# Side-chain replacements in a minibinder for an SCP2 domain-containing protein

The target is an SCP2 domain-containing protein from Acidimicrobiaceae.

Target sequence: MGKWLSQEWIDDTKALGGDMPVRPGLGAKINYLVTDGPEGDAQYFWVVEDGRLSDAGLGELEGAELQMTMTYEDARSIQTGSLDANTAFMQGKLKVTGSDMSKLLQLLPITSSPEYRTLETKLAELTEF

Starting binder sequence: NNELEKLEKEFKKYVKKLEELKKEVEKIEDEEVREILRQIIDIMIRMSKYVKRLLEQGDVEGAEVALKDWKELVDLLEELVEEKEEEEENQ

Every complex described here is a computed model, and every binding outcome is a prediction drawn from those models, not a measurement.

## 1. What does Tyr50Trp do in the binder's second helix?

Predicted affinity falls relative to the starting design, which remains the incumbent. Tyr50 packs against the target's Met90 and Gln91 and forms a hydrogen bond with Gln91. Tryptophan touches Thr87 and Gln91, but gives up both the hydrogen bond and the Met90 contact. Its larger, rigid ring system may be unable to settle against the methionine.

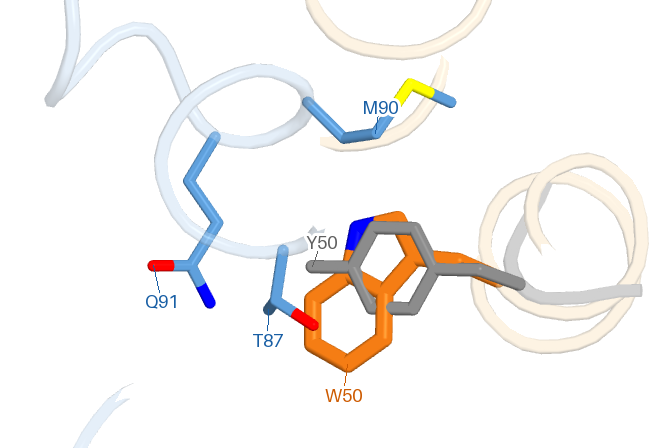
Tyr50Trp near target Thr87, Met90 and Gln91, with the old side chain in gray, the new one in orange and target residues in blue. Throughout, dashed lines are the polar contacts of just the one model drawn; some don't hold up in repeat predictions, and the text doesn't count them.

## 2. How does Met47Ile fare, one turn back along that helix?

It brings a steep fall in predicted affinity and is dropped. Both side chains rest on the target's Met90, and the binder's Asp69 now reaches that residue too, so lost contacts are not the explanation. Isoleucine branches close to the backbone and may fill this space less well than a slender, flexible methionine.

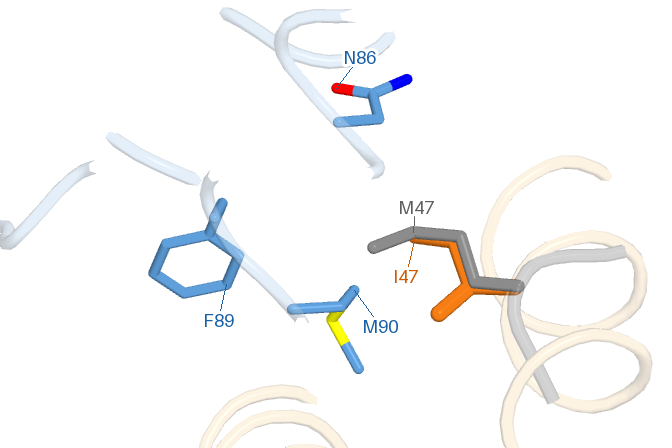
Met47Ile with target Asn86, Phe89 and Met90.

## 3. What happens with Tyr50Met?

Predicted affinity rises, and this variant becomes the incumbent. Methionine keeps tyrosine's contact with target Met90 and adds Thr87, while letting go of Gln91, hydrogen bond included. That bond is evidently dispensable. A nonpolar side chain less bulky than an aromatic ring appears to suit the surface around Met90.

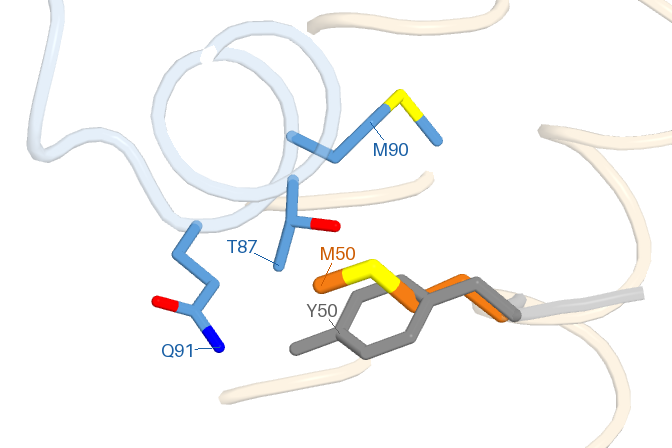
Tyr50Met beside target Thr87, Met90 and Gln91.

## 4. How does the second helix respond to Ile40Asn?

Predicted affinity is essentially unchanged, so the incumbent keeps Ile40. Isoleucine lies against the target's Leu105 and Pro109, whereas asparagine touches Leu105 and hydrogen-bonds to its backbone. Nearby, the binder's Gln39 takes over the Pro109 contact, and its Leu73 exchanges Leu105 for Leu108. The new bond and rearranged packing may offset the loss of a hydrophobic side chain.

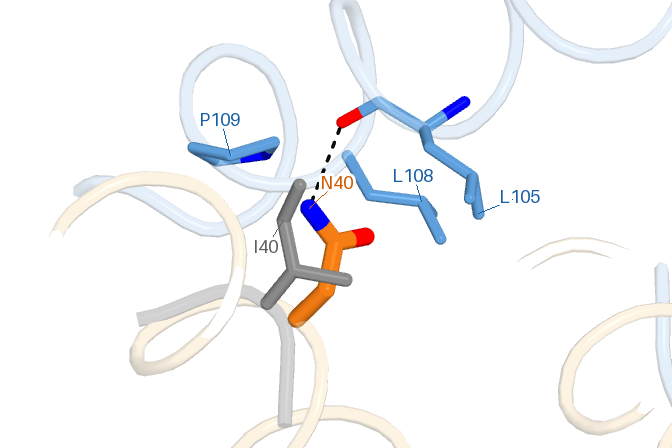
Ile40Asn with target Leu105, Leu108 and Pro109.

## 5. What comes of Leu73Phe in the binder's third helix?

A large fall in predicted affinity follows, and leucine stays. Leu73 sits against a hydrophobic patch made of target Phe89, Leu104 and Leu105. Phenylalanine retains these partners and also reaches Leu108, but touching more residues need not mean fitting better. The flat ring may crowd a space that leucine already fills.

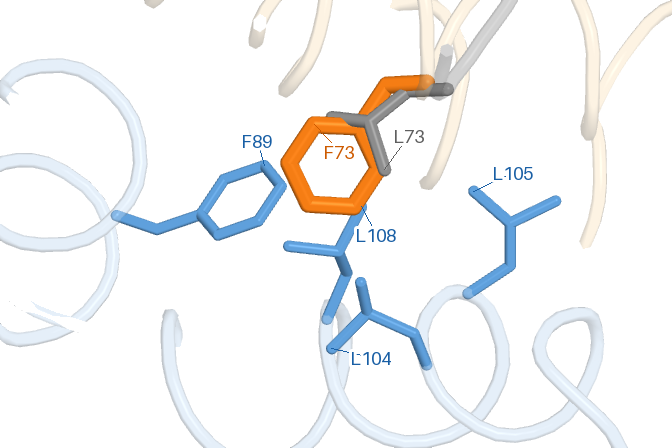
Leu73Phe among target Phe89, Leu104, Leu105 and Leu108.

## 6. What is the effect of Ala66Leu, also in the third helix?

Predicted affinity falls sharply, and the replacement is discarded. The methyl group of Ala66 rests against target Met90, which the binder's Met47, Met50 and Trp70 also touch. With leucine here, the model cannot place the binder reliably, so the new contacts are unknown. A plausible reading is that the close approach to Met90 leaves no room for a larger side chain.

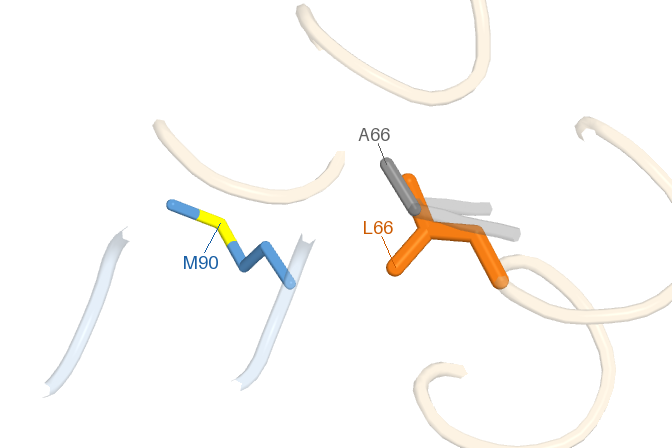
Ala66Leu next to target Met90.

## 7. How does Ile43Met perform in the second helix?

Here predicted affinity falls a long way, leaving the incumbent in place. Methionine meets the same target residues as isoleucine, Leu108 and Ser112, so the contacts do not account for the result. Isoleucine's compact, branched shape may fit more closely than a longer chain with more freedom to lose on binding.

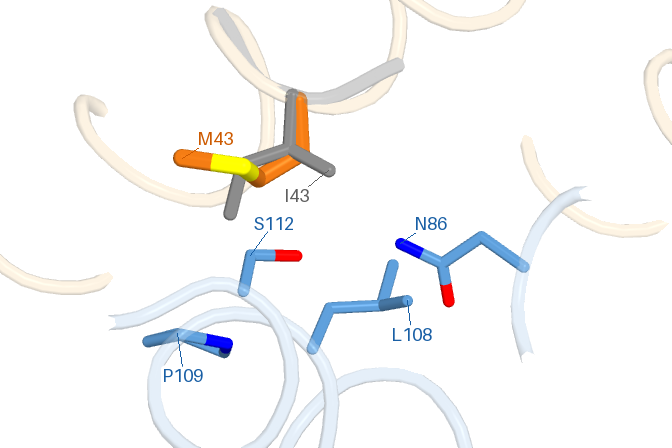
Ile43Met with target Asn86, Leu108, Pro109 and Ser112.

## 8. And what about Ile43Leu?

Predicted affinity falls with leucine too, though less severely, and Ile43 is retained. The target partners are again Leu108 and Ser112. Since leucine and isoleucine have the same atoms and differ in where they branch, the preference probably concerns shape, with isoleucine's branch near the backbone offering something neither alternative can.

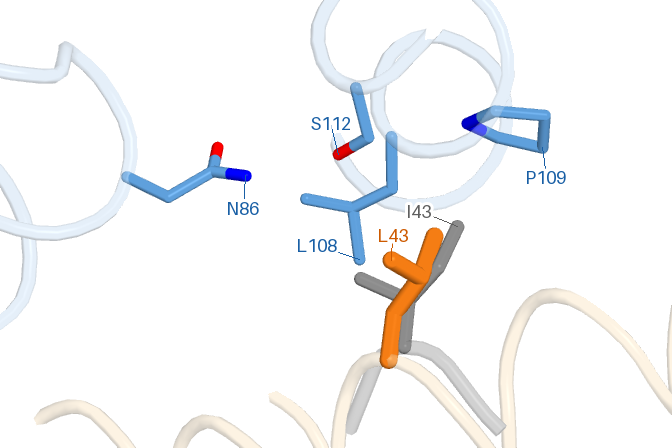
Ile43Leu with target Asn86, Leu108, Pro109 and Ser112.

## 9. What follows from Leu77Trp in the third helix?

The result is a heavy fall in predicted affinity, so it is not carried forward. Leu77 only grazes target Leu105, and the tryptophan variant yields no dependable binding arrangement to inspect. The bulky ring might obstruct the target or disturb packing between the binder's own helices. Slight contact with the target does not guarantee spare room.

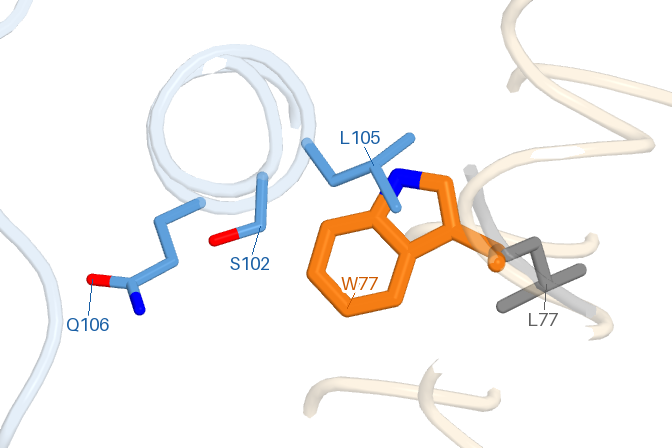
Leu77Trp, with the variant laid onto the earlier design's pose, near target Ser102, Leu105 and Gln106.

## 10. What does Leu80Glu do, a turn farther along?

Predicted affinity rises, making this the new incumbent, with Met50 and Glu80 together. Leu80 just brushes target Leu105, and glutamate is similarly peripheral, lightly touching Ser102 and Leu105. The binder's Leu73 also loses its contact with Leu105. These changes do not explain the gain, although a polar side chain may be more comfortable than leucine at the rim of the interface, where water is likely to reach it.

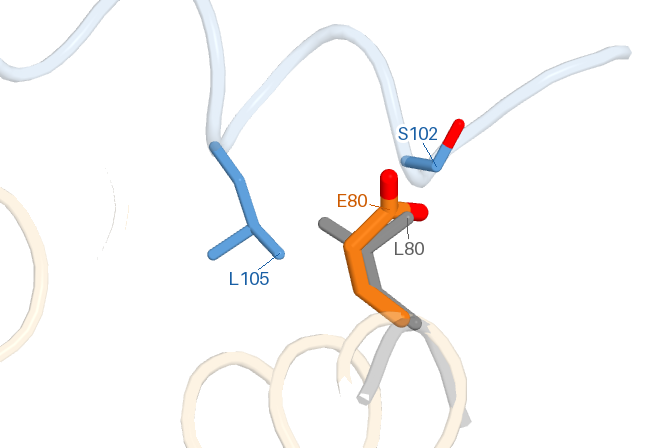
Leu80Glu near target Ser102 and Leu105.

## 11. How does this incumbent respond to Leu73Tyr?

Its predicted affinity falls steeply, and Leu73 is kept. Leucine now rests on target Phe89 and Leu104, to which tyrosine adds Leu105 and Leu108. Elsewhere, binder Met47 loses a contact it has with target Asn86, and binder Ala66 parts from Met90. The ring may be prying the neighboring interface apart, and its hydroxyl is probably ill suited to such nonpolar surroundings.

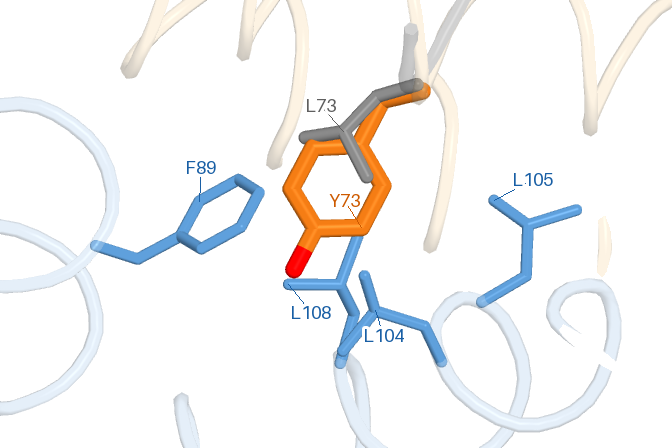
Leu73Tyr among target Phe89, Leu104, Leu105 and Leu108.

## 12. What happens with Leu77Gly?

Glycine causes a large fall in predicted affinity and is rejected. The faint contact with target Leu105 disappears, and farther away the binder's Met47 and Met50 lose Asn86 and Thr87, respectively. Glycine tends to destabilize helices and leaves a gap where a side chain stood. Together with the tryptophan result, this suggests that a medium-sized residue at position 77 helps hold the binding face in shape.

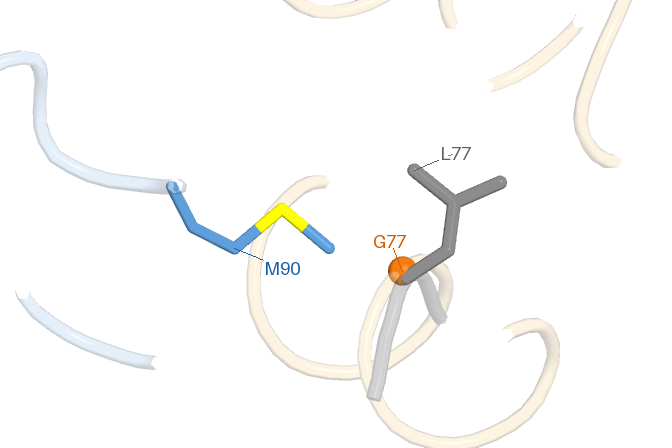
Leu77Gly, with the old binder laid onto the new pose and target Met90 drawn.

## 13. What is the effect of Asp69Asn in the third helix?

Predicted affinity rises, and Asn69 joins Met50 and Glu80 in the incumbent. Aspartate simply lies against target Phe89. Asparagine preserves that contact and adds hydrogen bonds to the backbone of Phe89 and Met90. Its neutral amide can donate hydrogen bonds to carbonyl oxygens, which a charged aspartate cannot. The gain plausibly comes from supplying a donor, removing a negative charge beside those oxygens, or both.

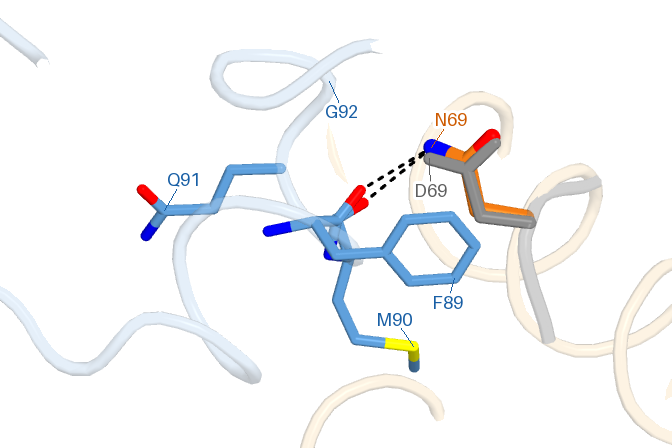
Asp69Asn with target Phe89, Met90, Gln91 and Gly92.

## 14. How does Leu73Phe fare with Glu80 and Asn69 present?

Predicted affinity again falls, though by less than in trial 5, and the incumbent stands. The ring adds target Leu105 and Leu108 to leucine's partners, Phe89 and Leu104, while binder Met47 loses Asn86. Aromatic residues at this position have now been disfavored in different backgrounds, which strengthens the inference that they are the wrong size or shape for the patch.

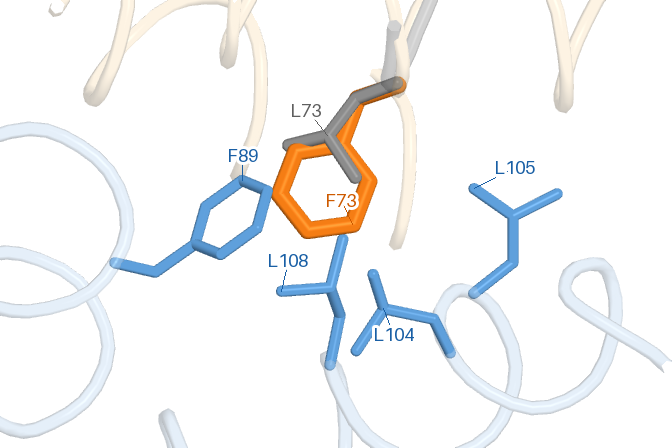
Leu73Phe among target Phe89, Leu104, Leu105 and Leu108.

## 15. What does Ile36Val do in the second helix?

It leaves predicted affinity about level, and Ile36 stays. Both side chains touch Leu26, which lies in a loop of the target. Valine is a carbon shorter but has the same branching and nonpolar character, which seems sufficient for this contact.

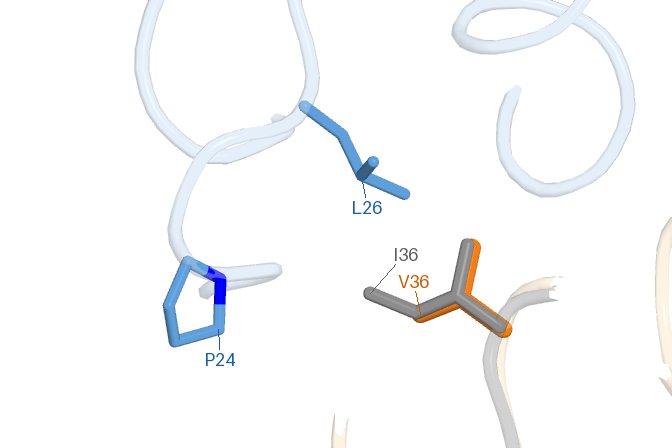
Ile36Val near target Pro24 and Leu26.

## 16. What comes of Asn69Gln?

There is no appreciable change in predicted affinity, so asparagine remains. The longer glutamine still hydrogen-bonds to the backbone of target Phe89 and packs against that residue. With Met90, it trades the backbone hydrogen bond for a packing contact. The bond to Met90 therefore looks optional when a neutral donor can still reach Phe89.

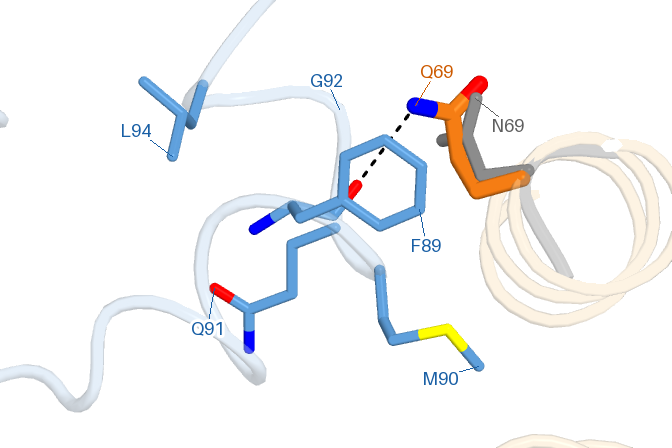
Asn69Gln with target Phe89, Met90, Gln91, Gly92 and Leu94.

## 17. How does Met50Val compare with the incumbent?

Predicted affinity holds steady, and Met50 is kept. Valine stays against target Met90 but no longer reaches Thr87, and the binder's Val65 loses its contact with Gln91. Neither loss carries an evident net cost. Across the variants at position 50, the favorable feature appears to be a nonaromatic, hydrophobic side chain on Met90, with some latitude in length.

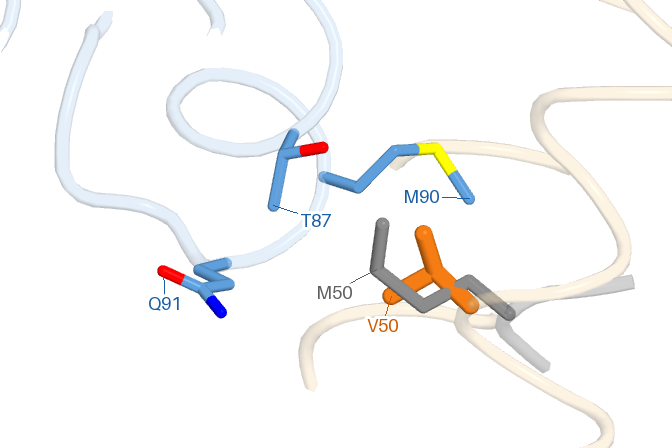
Met50Val beside target Thr87, Met90 and Gln91.

## 18. What happens with Glu80Lys?

Reversing the charge barely moves predicted affinity, and the incumbent retains Glu80. Lysine skims target Leu105 and lacks glutamate's light touch on Ser102. Because either charge serves, a specific electrostatic attraction is an unlikely source of the gain in trial 10. Having a water-compatible residue in place of leucine fits both results better.

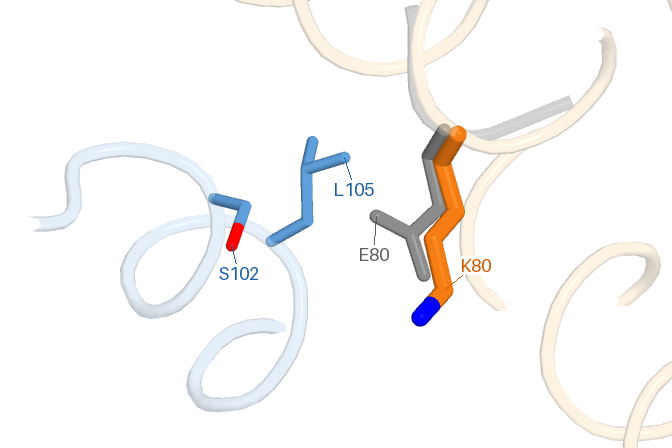
Glu80Lys near target Ser102 and Leu105.

## 19. What does Asn69Ser do?

Predicted affinity stays much the same, so Asn69 is retained. Serine's hydroxyl hydrogen-bonds to the backbone of target Phe89, and the residue packs against Phe89 and Met90 without asparagine's bond to the Met90 backbone. Serine, asparagine and glutamine differ in length, but all are uncharged donors that reach Phe89. That shared chemistry probably sets them apart from aspartate.

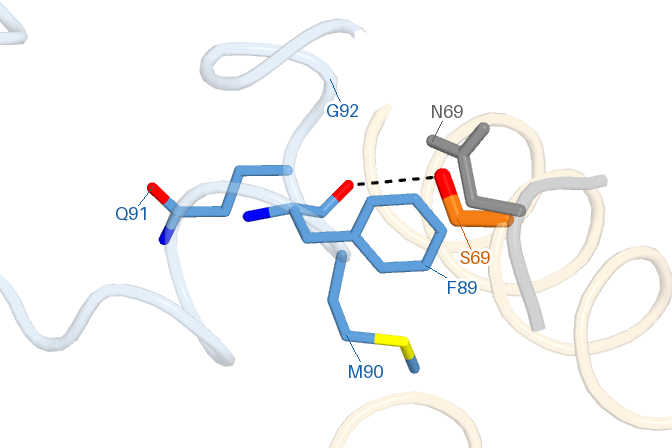
Asn69Ser with target Phe89, Met90, Gln91 and Gly92.

## What does this target want from a binder?

The best design overall is the incumbent from trial 13, Tyr50Met/Asp69Asn/Leu80Glu. Its predicted affinity is far above that of the starting design, and its interface is modeled with confidence.

Final binder sequence: NNELEKLEKEFKKYVKKLEELKKEVEKIEDEEVREILRQIIDIMIRMSKMVKRLLEQGDVEGAEVALKNWKELVDLLEEEVEEKEEEEENQ

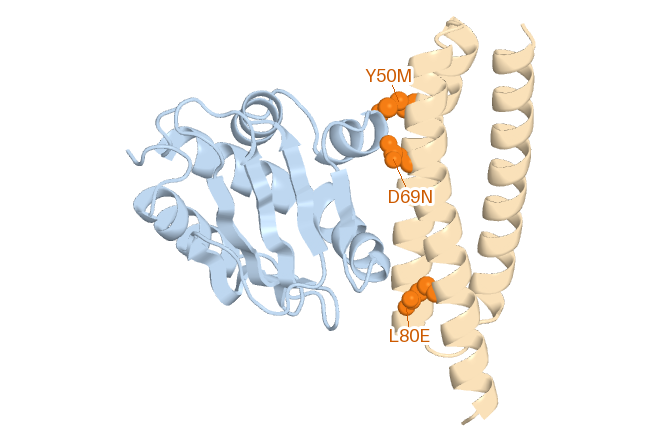
The whole final complex, with the target in pale blue, the binder in pale orange and the side chains that differ from the start as orange spheres.

The predictions favor a closely fitted, mostly hydrophobic face built from the binder's second and third helices. Around target Met90, they favor binder methionine at 47, a small alanine at 66, and methionine or valine at 50. Beside this cluster, position 69 does best with a neutral hydrogen-bond donor for the target's Phe89 backbone, whether asparagine, glutamine or serine.

Against the target's Phe89 and Leu104, the preferred binder residue is Leu73, and against Leu108, Pro109 and Ser112 it is Ile43. Binder Leu77 appears important despite hardly meeting the target. Binder Val65, Trp70 and Leu76 contact target Gln91, Met90 and the Met101 and Leu105 pair, respectively, but no replacements test their preferences. There is more freedom at binder position 36, which accepts isoleucine or valine, at 40, which accepts isoleucine or asparagine, and at 80, where a charged residue of either sign serves.

The predictions argue against aromatic rings at binder positions 50 and 73, leucine at 66 or 80, aspartate at 69, and either tryptophan or glycine at 77. They also discourage seemingly conservative hydrophobic swaps at 43 and 47, where shape appears to matter even when the target partners stay the same.